# Nanobody substitutions against a Flavobacteriia antibiotic biosynthesis monooxygenase

Target, antibiotic biosynthesis monooxygenase (possibly a single domain): MTTKVITRLVHLQITIDRCADFEAFVGPRMGRIAAQPGCLGVRLLHGQPGHYFTVSEWVEEKDLEAYRDSSLFAEIWPTVKPWFAAKAEAWTTTQIPF

Starting nanobody (numbered sequentially along the chain): QVKLEESGGGLVQAGRSLRLSCAASEHLSSFKAMGWFRQAPGKERESVAVINGRGDTISYADSVKGRFTISRDNAKKTLYLQMNSLKPEDTAVYYCAALGKDRPTYISWGQGTQVTVSS

This is the structural model for those sequences.
């Protein structure tokens, strides 16, 4: 029996003068995201200056929803949101097998 | 195809312990993550515990923290769940699950093992 993994992609643009603050705040907290019930993994990626991505994997969409309703999310999101240079973008996906 | 086979379930008195085993058909290094999930009658399946491939990140459901421990033995290709201080609310079918590094699209599931905790 198999089920498809849920992959959540988030793209954040952070003002250049706050990138060090963003990494210092979010980086140490990534392990706590990875330890959320139903989380199968998370990565924090840096692209062009100021562009950050998180890629996380979840057993089911309800596990992702529970994380988004968690005290951890409530700690992270309001702290980093003032540093956004643009509106955050996010997508919930499943992989097309090949 | 990955095969996962659970064992160690049974009927147990509240306050006692059980250890579940999940034998994998592949070396555990081939998995990005493995975990235990449970489904009680009339309820949705819920995460109990998940361990990542490196073994350095572990999650537990709040209802089992401090009582349950996930671990693995790479030489035996086996994932474990030590369940202490069992409560009637822990009664469920317990499933082993794994996400492969080569096939990150699909979560593989075992057939499940019944755990029944009597008061």
């Amino acid at each position: 029996m198999t089920t498809k993994v849920i992959t959540r992609l988030v793209h954040l643009q952070i003002t250049i003068d706050r990138c060090a603050d963003f990494e210092a705040f979010v980086g140490p907290r990534m392990g706590r995201i990875a330890a959320q019930p139903g989380c199968l993994g998370v990565r924090l990626l840096h692209g062009q200056p100021g562009h950050y991505f998180t890629v996380s994997e979840w057993v089911e969409e309800k596990d992702l929803e529970a994380y988004r309703d968690s005290s951890l999310f409530a700690e992270i999101w309001p702290t980093v949101k003032p540093w956004f240079a643009a509106k955050a973008e996010a997508w919930t996906t499943t992989q097309i097998p090949f | 195809q990955v095969k996962l086979e659970e064992s160690g379930g049974g009927l147990v008195q509240a306050g006692r312990s059980l250890r579940l085993s999940c034998a994998a058909s592949e070396h555990l290094s081939s998995f990005k993550a493995m975990g235990w999930f449970r489904q009680a009658p009339g309820k949705e399946r819920e995460s109990v515990a998940v361990i990542n491939g490196r073994g350095d990140t572990i999650s537990y459901a709040d209802s089992v923290k401090g009582r349950f421990t996930i671990s693995r033995d790479n030489a035996k290709k086996t994932l474990y769940l030590q369940m202490n201080s069992l409560k009637p609310e822990d009664t469920a079918v317990y499933y082993c699950a794994a996400l492969g590094k080569d096939r990150p699209t699909y979560i593989s599931w075992g057939q499940g093992t019944q755990v029944t905790v009597s008061s």

All structures and binding effects described here are computed predictions, not measurements.

## Variant 1: S59P

Binder S59, in CDR2, rests against target A35. The model indicates that S59P makes for a much worse binder. The variant has no reliable docked position, so new contacts cannot be assigned. Proline removes a backbone NH and restricts the chain, which may strain this site.

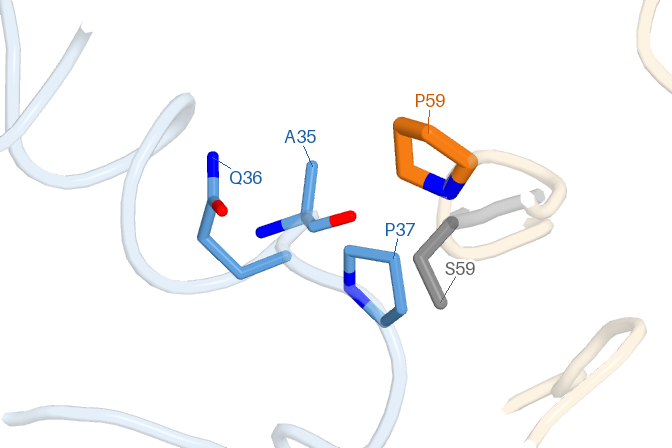
S59P near target A35, Q36 and P37, with the old side chain gray, the new one orange and target residues blue. Throughout, dashed lines are the polar contacts of just the one model drawn; the text goes by what most predictions agree on, which may be fewer bonds.

## Variant 2: L99W

Binder L99, in CDR3, contacts target L40. Relative to the parent sequence, L99W greatly weakens the predicted association. The model cannot place this variant with confidence; the broad indole ring may be too large for the space.

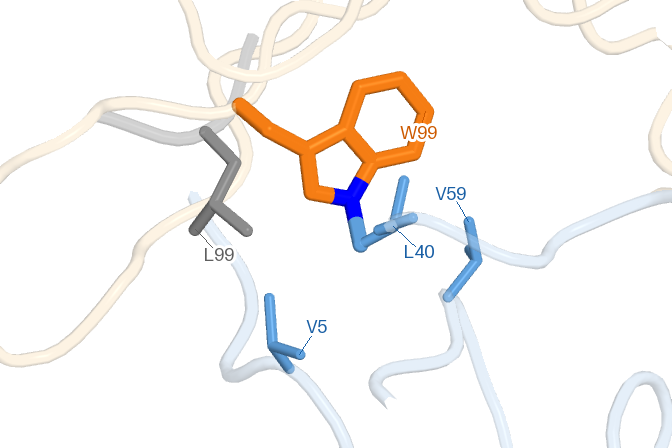
L99W with target V5, L40 and V59.

## Variant 3: N52Q

Binder N52, in CDR2, has no consistent contact with the target. According to the model, N52Q likely enhances binding. Q52 hydrogen-bonds to the backbone of target A34 and C39 and lies against L40. The extra methylene probably brings the amide within reach of backbone groups that asparagine misses. N52Q is carried into the parent sequence.

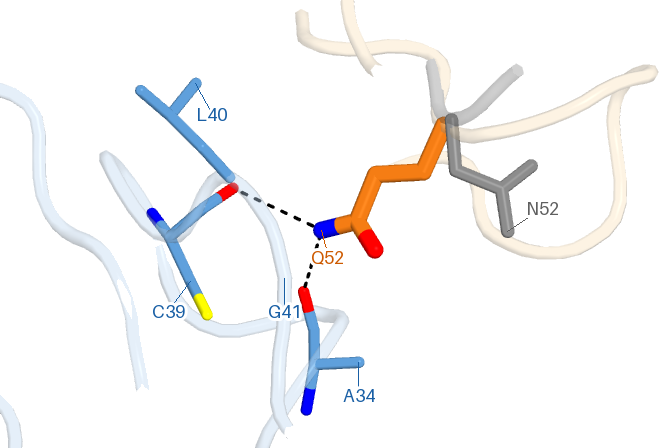
N52Q with target A34, C39, L40 and G41.

## Variant 4: S59P + L99Y + R103K

In the parent sequence, binder S59 contacts target A35, L99 contacts target V5 and L40, and R103 in CDR3 hydrogen-bonds to the backbone of target F98. The variant is predicted to bind worse than its parent.

P59 stays against A35, and Y99 keeps the leucine's contacts while adding packing and a hydrogen bond with target E57. K103 makes no lasting contact. The lost arginine bond and the proline, which is unfavorable alone, could mask any benefit from tyrosine.

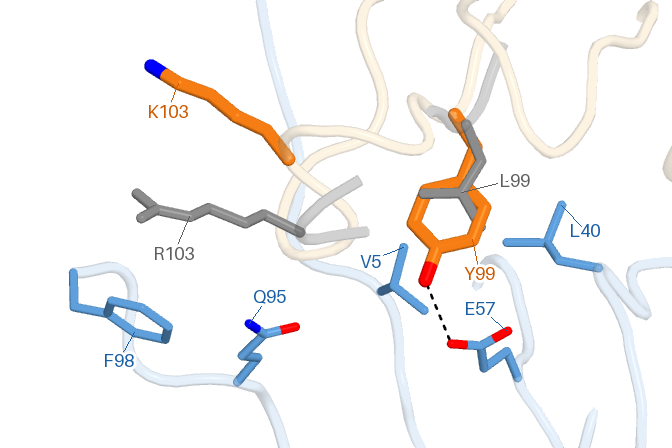
L99Y and R103K with target V5, L40, E57, Q95 and F98.

## Variant 5: T57M + L99D + R103Y

Binder T57, in CDR2, sits against target A34 and A35, while L99 covers target V5 and L40 and R103 bonds to the target F98 backbone. Together, these substitutions make for a much worse predicted binder.

M57 extends to target G31, and Y103 lies along target Q95, P97 and F98, bonding to the I96 backbone. Binder T105 trades its side-chain contacts with Q95 for a backbone hydrogen bond. D99 loses V5 and brings a negative charge close to target E57. Repulsion beside a hydrophobic patch is a plausible cause, although it is not tested separately.

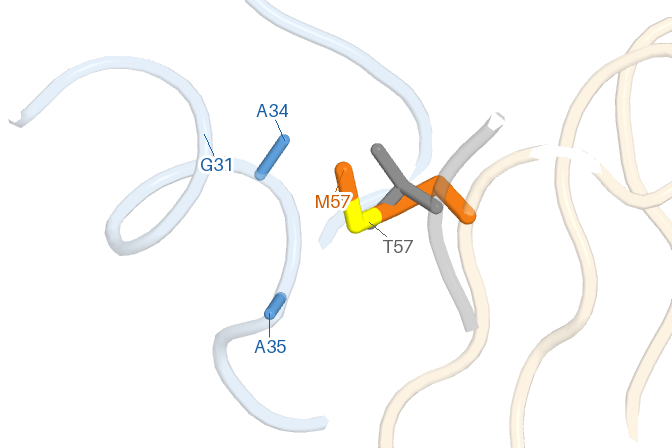
T57M with target G31, A34 and A35.

## Variant 6: A33S + V50N + R103S

Binder A33, in CDR1, contacts target L40, V50 in CDR2 grazes target C39 and L40, and R103 bonds to the target F98 backbone. Relative to the parent sequence, the combination sharply weakens the modelled association. No dependable complex emerges. Polar groups beside L40 may be costly to bury, and serine probably cannot reach F98.

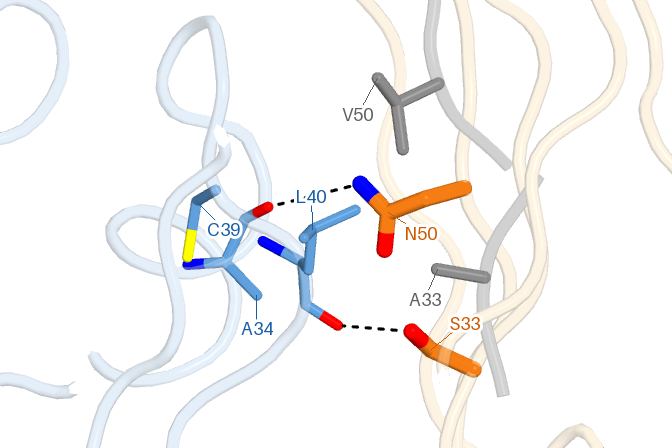
V50N and A33S with target A34, C39 and L40.

## Variant 7: L99G

Binder L99 lies against target V5 and L40. The model suggests that L99G greatly diminishes binding. G99 makes no persistent contact, and binder I107 also loses its hold on target L40. Removing the side chain probably leaves a cavity in this hydrophobic cluster.

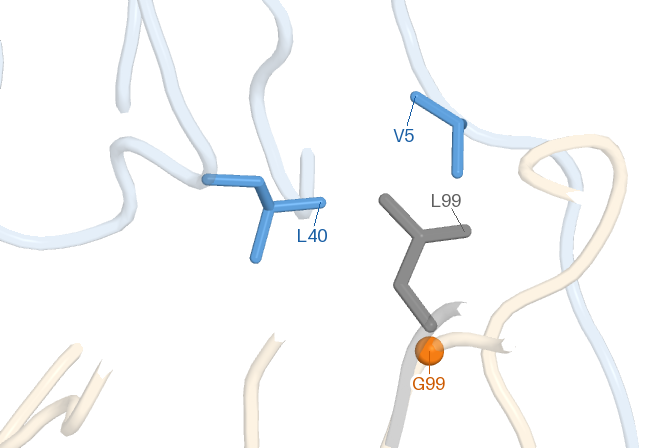
L99G with target V5 and L40.

## Variant 8: S59I

Binder S59 contacts A35, in a target helix. Next to the parent sequence, the S59I variant is predicted to bind far worse, and its placement is uncertain. A bulkier, β-branched side chain may fit poorly where serine sits.

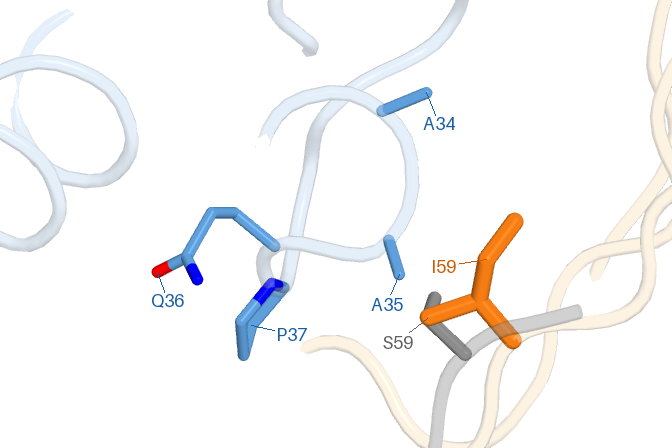
S59I with target A34, A35, Q36 and P37.

## Variant 9: R103M + T105L + Y106V

In CDR3, binder R103 bonds to the target F98 backbone, and Y106 contacts target T2, K4 and P97. Binder T105 pairs backbone to backbone with target V5, hydrogen-bonds to Q95 and touches Q95 and P97. By prediction, the substitutions make for a much worse binder.

M103 touches target Q95 and F98, L105 interacts with Q95 but loses the V5 pairing, and V106 retains only T2. Binder P104 gains target P97, but binder E44 and Q52 lose contacts with target K62 and C39, respectively. Looser pairing with the target's N-terminal segment may account for much of the decline.

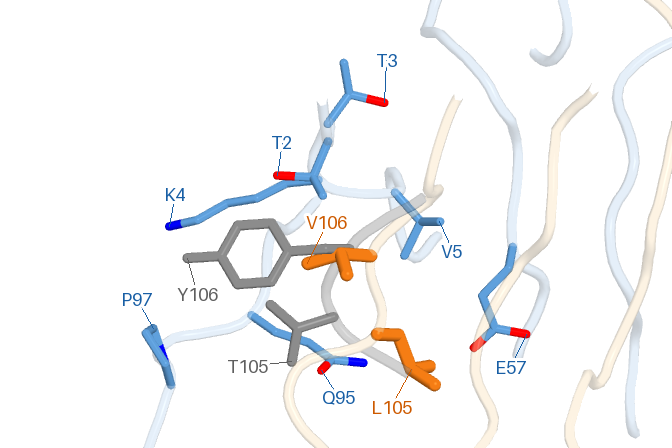
T105L and Y106V with target T2, T3, K4, V5, E57, Q95 and P97.

## Variant 10: P104R + T105G + I107L

Binder P104 only brushes target V5 and Q95, while T105 pairs with the V5 backbone and contacts Q95 and P97. Binder I107 pairs with the target T3 backbone and touches V5, L40 and V59. Relative to the parent sequence, the combination strengthens the predicted association.

G105 and L107 preserve the backbone pairing, although L107 keeps only V59 as a packing partner. R104 now lies against target P97, which binder Y106 releases, and binder R103 gains a backbone hydrogen bond to target Q95. Since several contacts disappear, the contacts alone do not explain the gain; a more flexible loop may settle more easily. All three substitutions join the parent sequence.

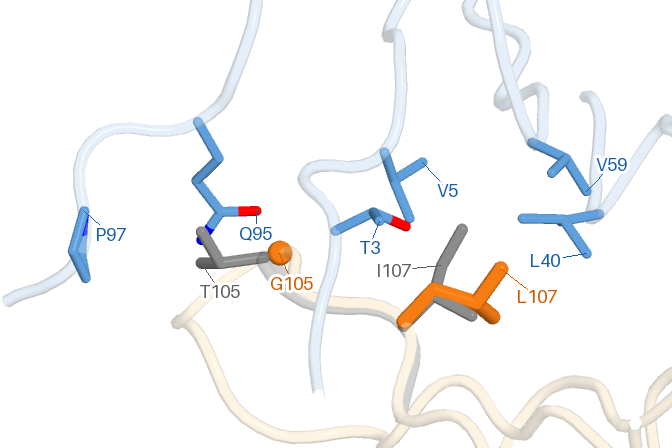
I107L and T105G with target T3, V5, L40, V59, Q95 and P97.

## Variant 11: A33G + I58L + S108D

Binder A33 contacts target L40, whereas I58 in CDR2 skims target A35 and S108 in CDR3 skims target M1 and T2. In the model, this set likely causes a large loss of binding.

G33 loses L40, while L58 and D108 remain marginal. Binder E44 trades packing for a salt bridge with target K62, and G105 gains a backbone bond to target Q95. Losing the alanine methyl beside L40 is the clearest suspect, though the substitutions are not separated.

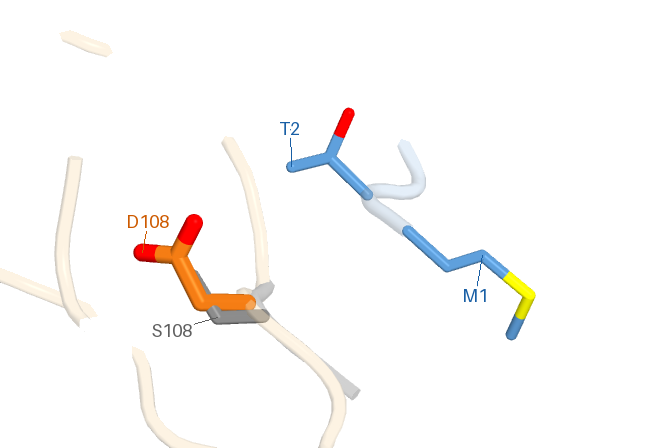
S108D with target M1 and T2.

## Variant 12: S108F

Binder S108 makes only glancing contact with target M1 and T2. The S108F variant is predicted to bind about as well as the parent sequence. The ring settles against T2, perhaps too peripherally to matter. The parent is kept.

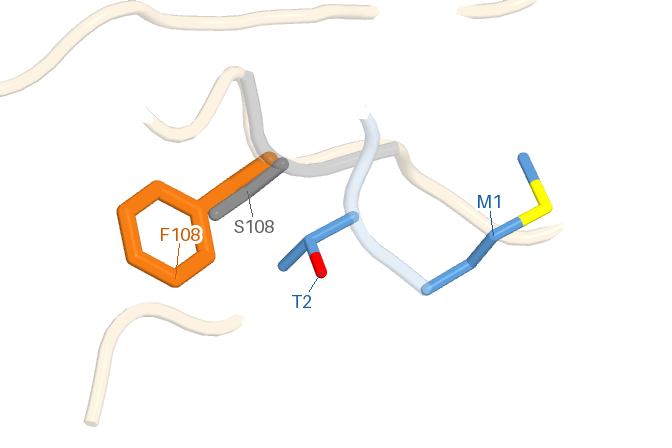
S108F with target M1 and T2.

## Variant 13: L99Y + Y106L + S108F

Binder L99 contacts target V5 and L40, Y106 contacts target T2 and K4, and S108 lightly touches target M1 and T2. The combination makes for a better predicted binder.

Y99 keeps V5 and L40 and adds packing and a hydrogen bond with target E57. L106 retains T2 and K4, and F108 rests on T2. Tyrosine plausibly suits a site where hydrophobic residues border a carboxylate. S108F is neutral alone, which points toward L99Y or Y106L, but neither is isolated. All three enter the parent sequence.

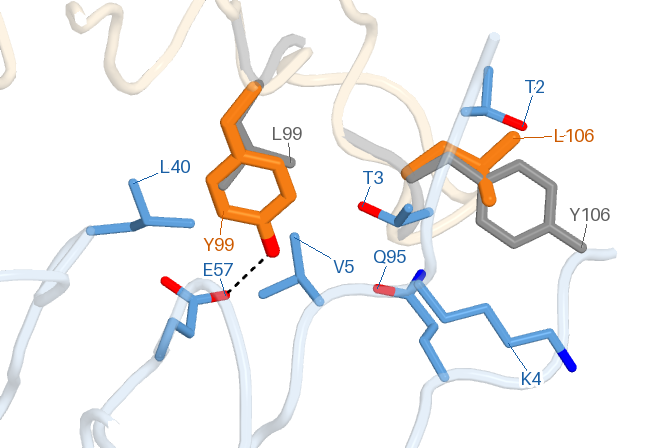
Y106L and L99Y with target T2, T3, K4, V5, L40, E57 and Q95.

## Variant 14: S59R + Y99I + L107F

Binder S59 contacts target A35, Y99 engages target V5, L40 and E57, and L107 pairs with the target T3 backbone and touches V59. Relative to the parent sequence, these substitutions greatly weaken the computed association.

The nanobody shifts on the target. R59 reaches target P37 and forms salt bridges with E60 and D63, I99 loses E57, and F107 touches T3, K4, V5 and V59 without the backbone pairing. Binder A33, F37 and E44 lose their packing, while binder K32, R45 and S47 find new contacts. The larger side chains probably displace the binder, at a cost that the salt bridges do not repay.

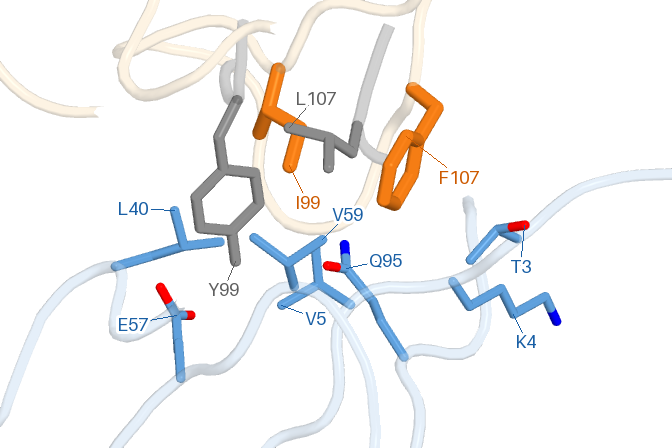
L107F and Y99I with target T3, K4, V5, L40, E57, V59 and Q95.

## Variant 15: G105Y

Binder G105 pairs backbone to backbone with target V5. The model indicates that G105Y likely diminishes binding. Y105 leans against target Q95, but the V5 pairing is lost, as is the contact between binder R104 and target P97. Glycine and threonine support the pairing, whereas the leucine and tyrosine variants lack it, suggesting limited room.

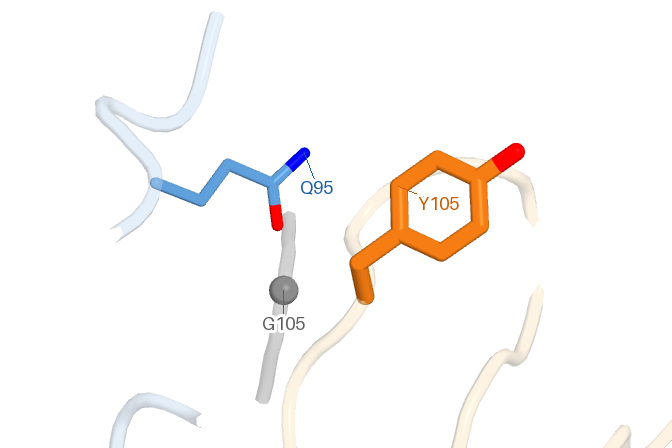
G105Y with target Q95.

## Variant 16: S59I

Binder S59 still contacts target A35 in the updated parent sequence. Next to this parent, the S59I variant is predicted to bind much worse.

I59 keeps A35, but binder S47 loses its bond to the target G38 backbone and binder T57 loses target A34. A salt bridge from binder E44 to target K62 and a backbone bond from binder G105 to target Q95 do not compensate. Isoleucine may wedge the neighboring surfaces apart.

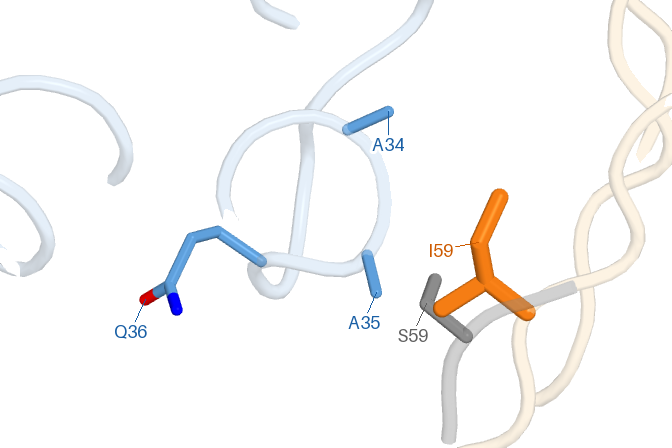
S59I with target A34, A35 and Q36.

## Variant 17: S59T + L106M + L107R

Binder S59 contacts target A35, L106 contacts target T2 and K4, and L107 pairs with the target T3 backbone beside V59. Computationally, the set makes for a far worse binder, with no trustworthy binding geometry. Arginine would put a charge against hydrophobic V59, and threonine adds branching at binder position 59; either could contribute.

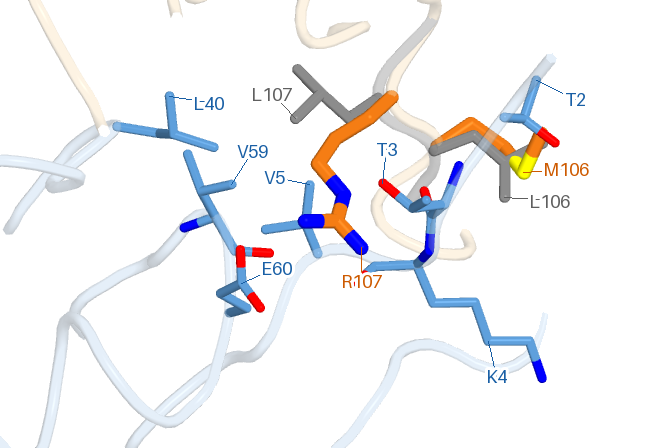
L107R and L106M, laid onto the parent's pose, with target T2, T3, K4, V5, L40, V59 and E60.

## Variant 18: Q52P + Y99T + F108D

Binder Q52 bonds to the backbone of target A34 and C39 and touches L40, Y99 engages target V5, L40 and E57, and F108 rests on target T2. Relative to the parent sequence, the combination sharply weakens the predicted association.

P52, T99 and D108 make only faint contacts. Binder R103 and R104 lose their packing against target F98 and P97, although binder G105 gains a backbone bond to target Q95. The loss of hydrogen bonds and of cover over L40 is the likely cause.

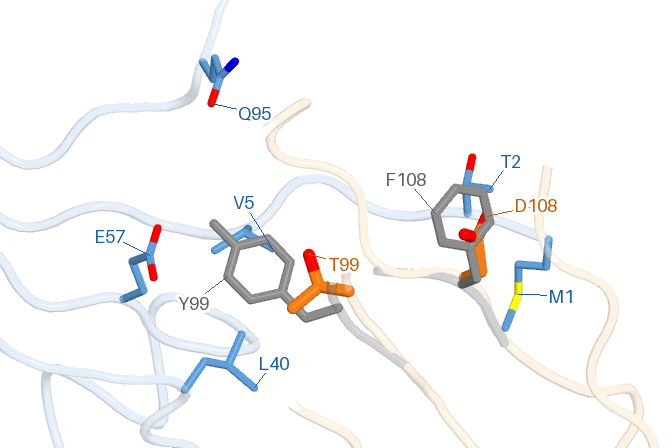
Y99T and F108D with target M1, T2, V5, L40, E57 and Q95.

## Final design and target preferences

The best design is variant 13, which carries N52Q + L99Y + P104R + T105G + Y106L + I107L + S108F. Its interface is modelled with confidence, and it is predicted to bind far better than the starting nanobody.

Final sequence: QVKLEESGGGLVQAGRSLRLSCAASEHLSSFKAMGWFRQAPGKERESVAVIQGRGDTISYADSVKGRFTISRDNAKKTLYLQMNSLKPEDTAVYYCAAYGKDRRGLLFWGQGTQVTVSS

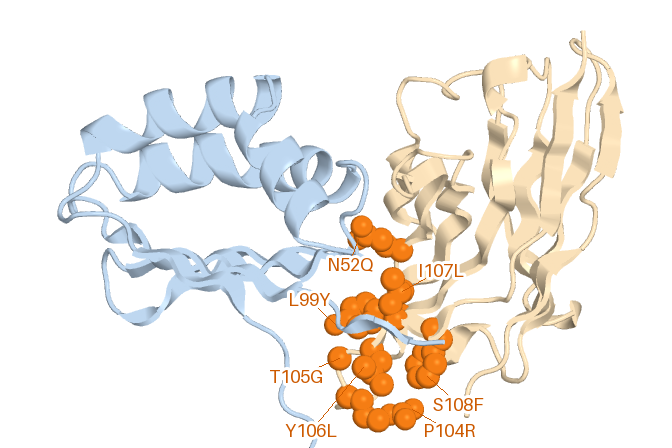
The whole final complex, with the target pale blue, the binder pale orange and side chains that differ from the start as orange spheres.

The predictions favor a binder that covers target L40 and pairs with the target's N-terminal backbone. Around L40, they favor alanine at binder position 33, a glutamine at 52 that reaches the A34 and C39 backbone, and a tyrosine at 99 that spans V5, L40 and E57. Leucine also serves at 99, but variants with tryptophan, aspartate or a small residue there fare poorly.

Binder G105, L107 and W109 pair with target V5, T3 and M1. This arrangement appears to suit a small residue at 105 and an aliphatic one at 107, whereas 108 accepts either serine or phenylalanine. Untested but retained contacts include the salt bridge from binder K32 to target E57 and the packing of binder F37 and W109 against target V59.

Serine is favored at binder position 59, where every variant with a replacement is predicted to bind worse. Overall, the predictions argue against bulk at that position, negative charge beside target E57, cavities around target L40, and new contacts gained at the expense of backbone pairing.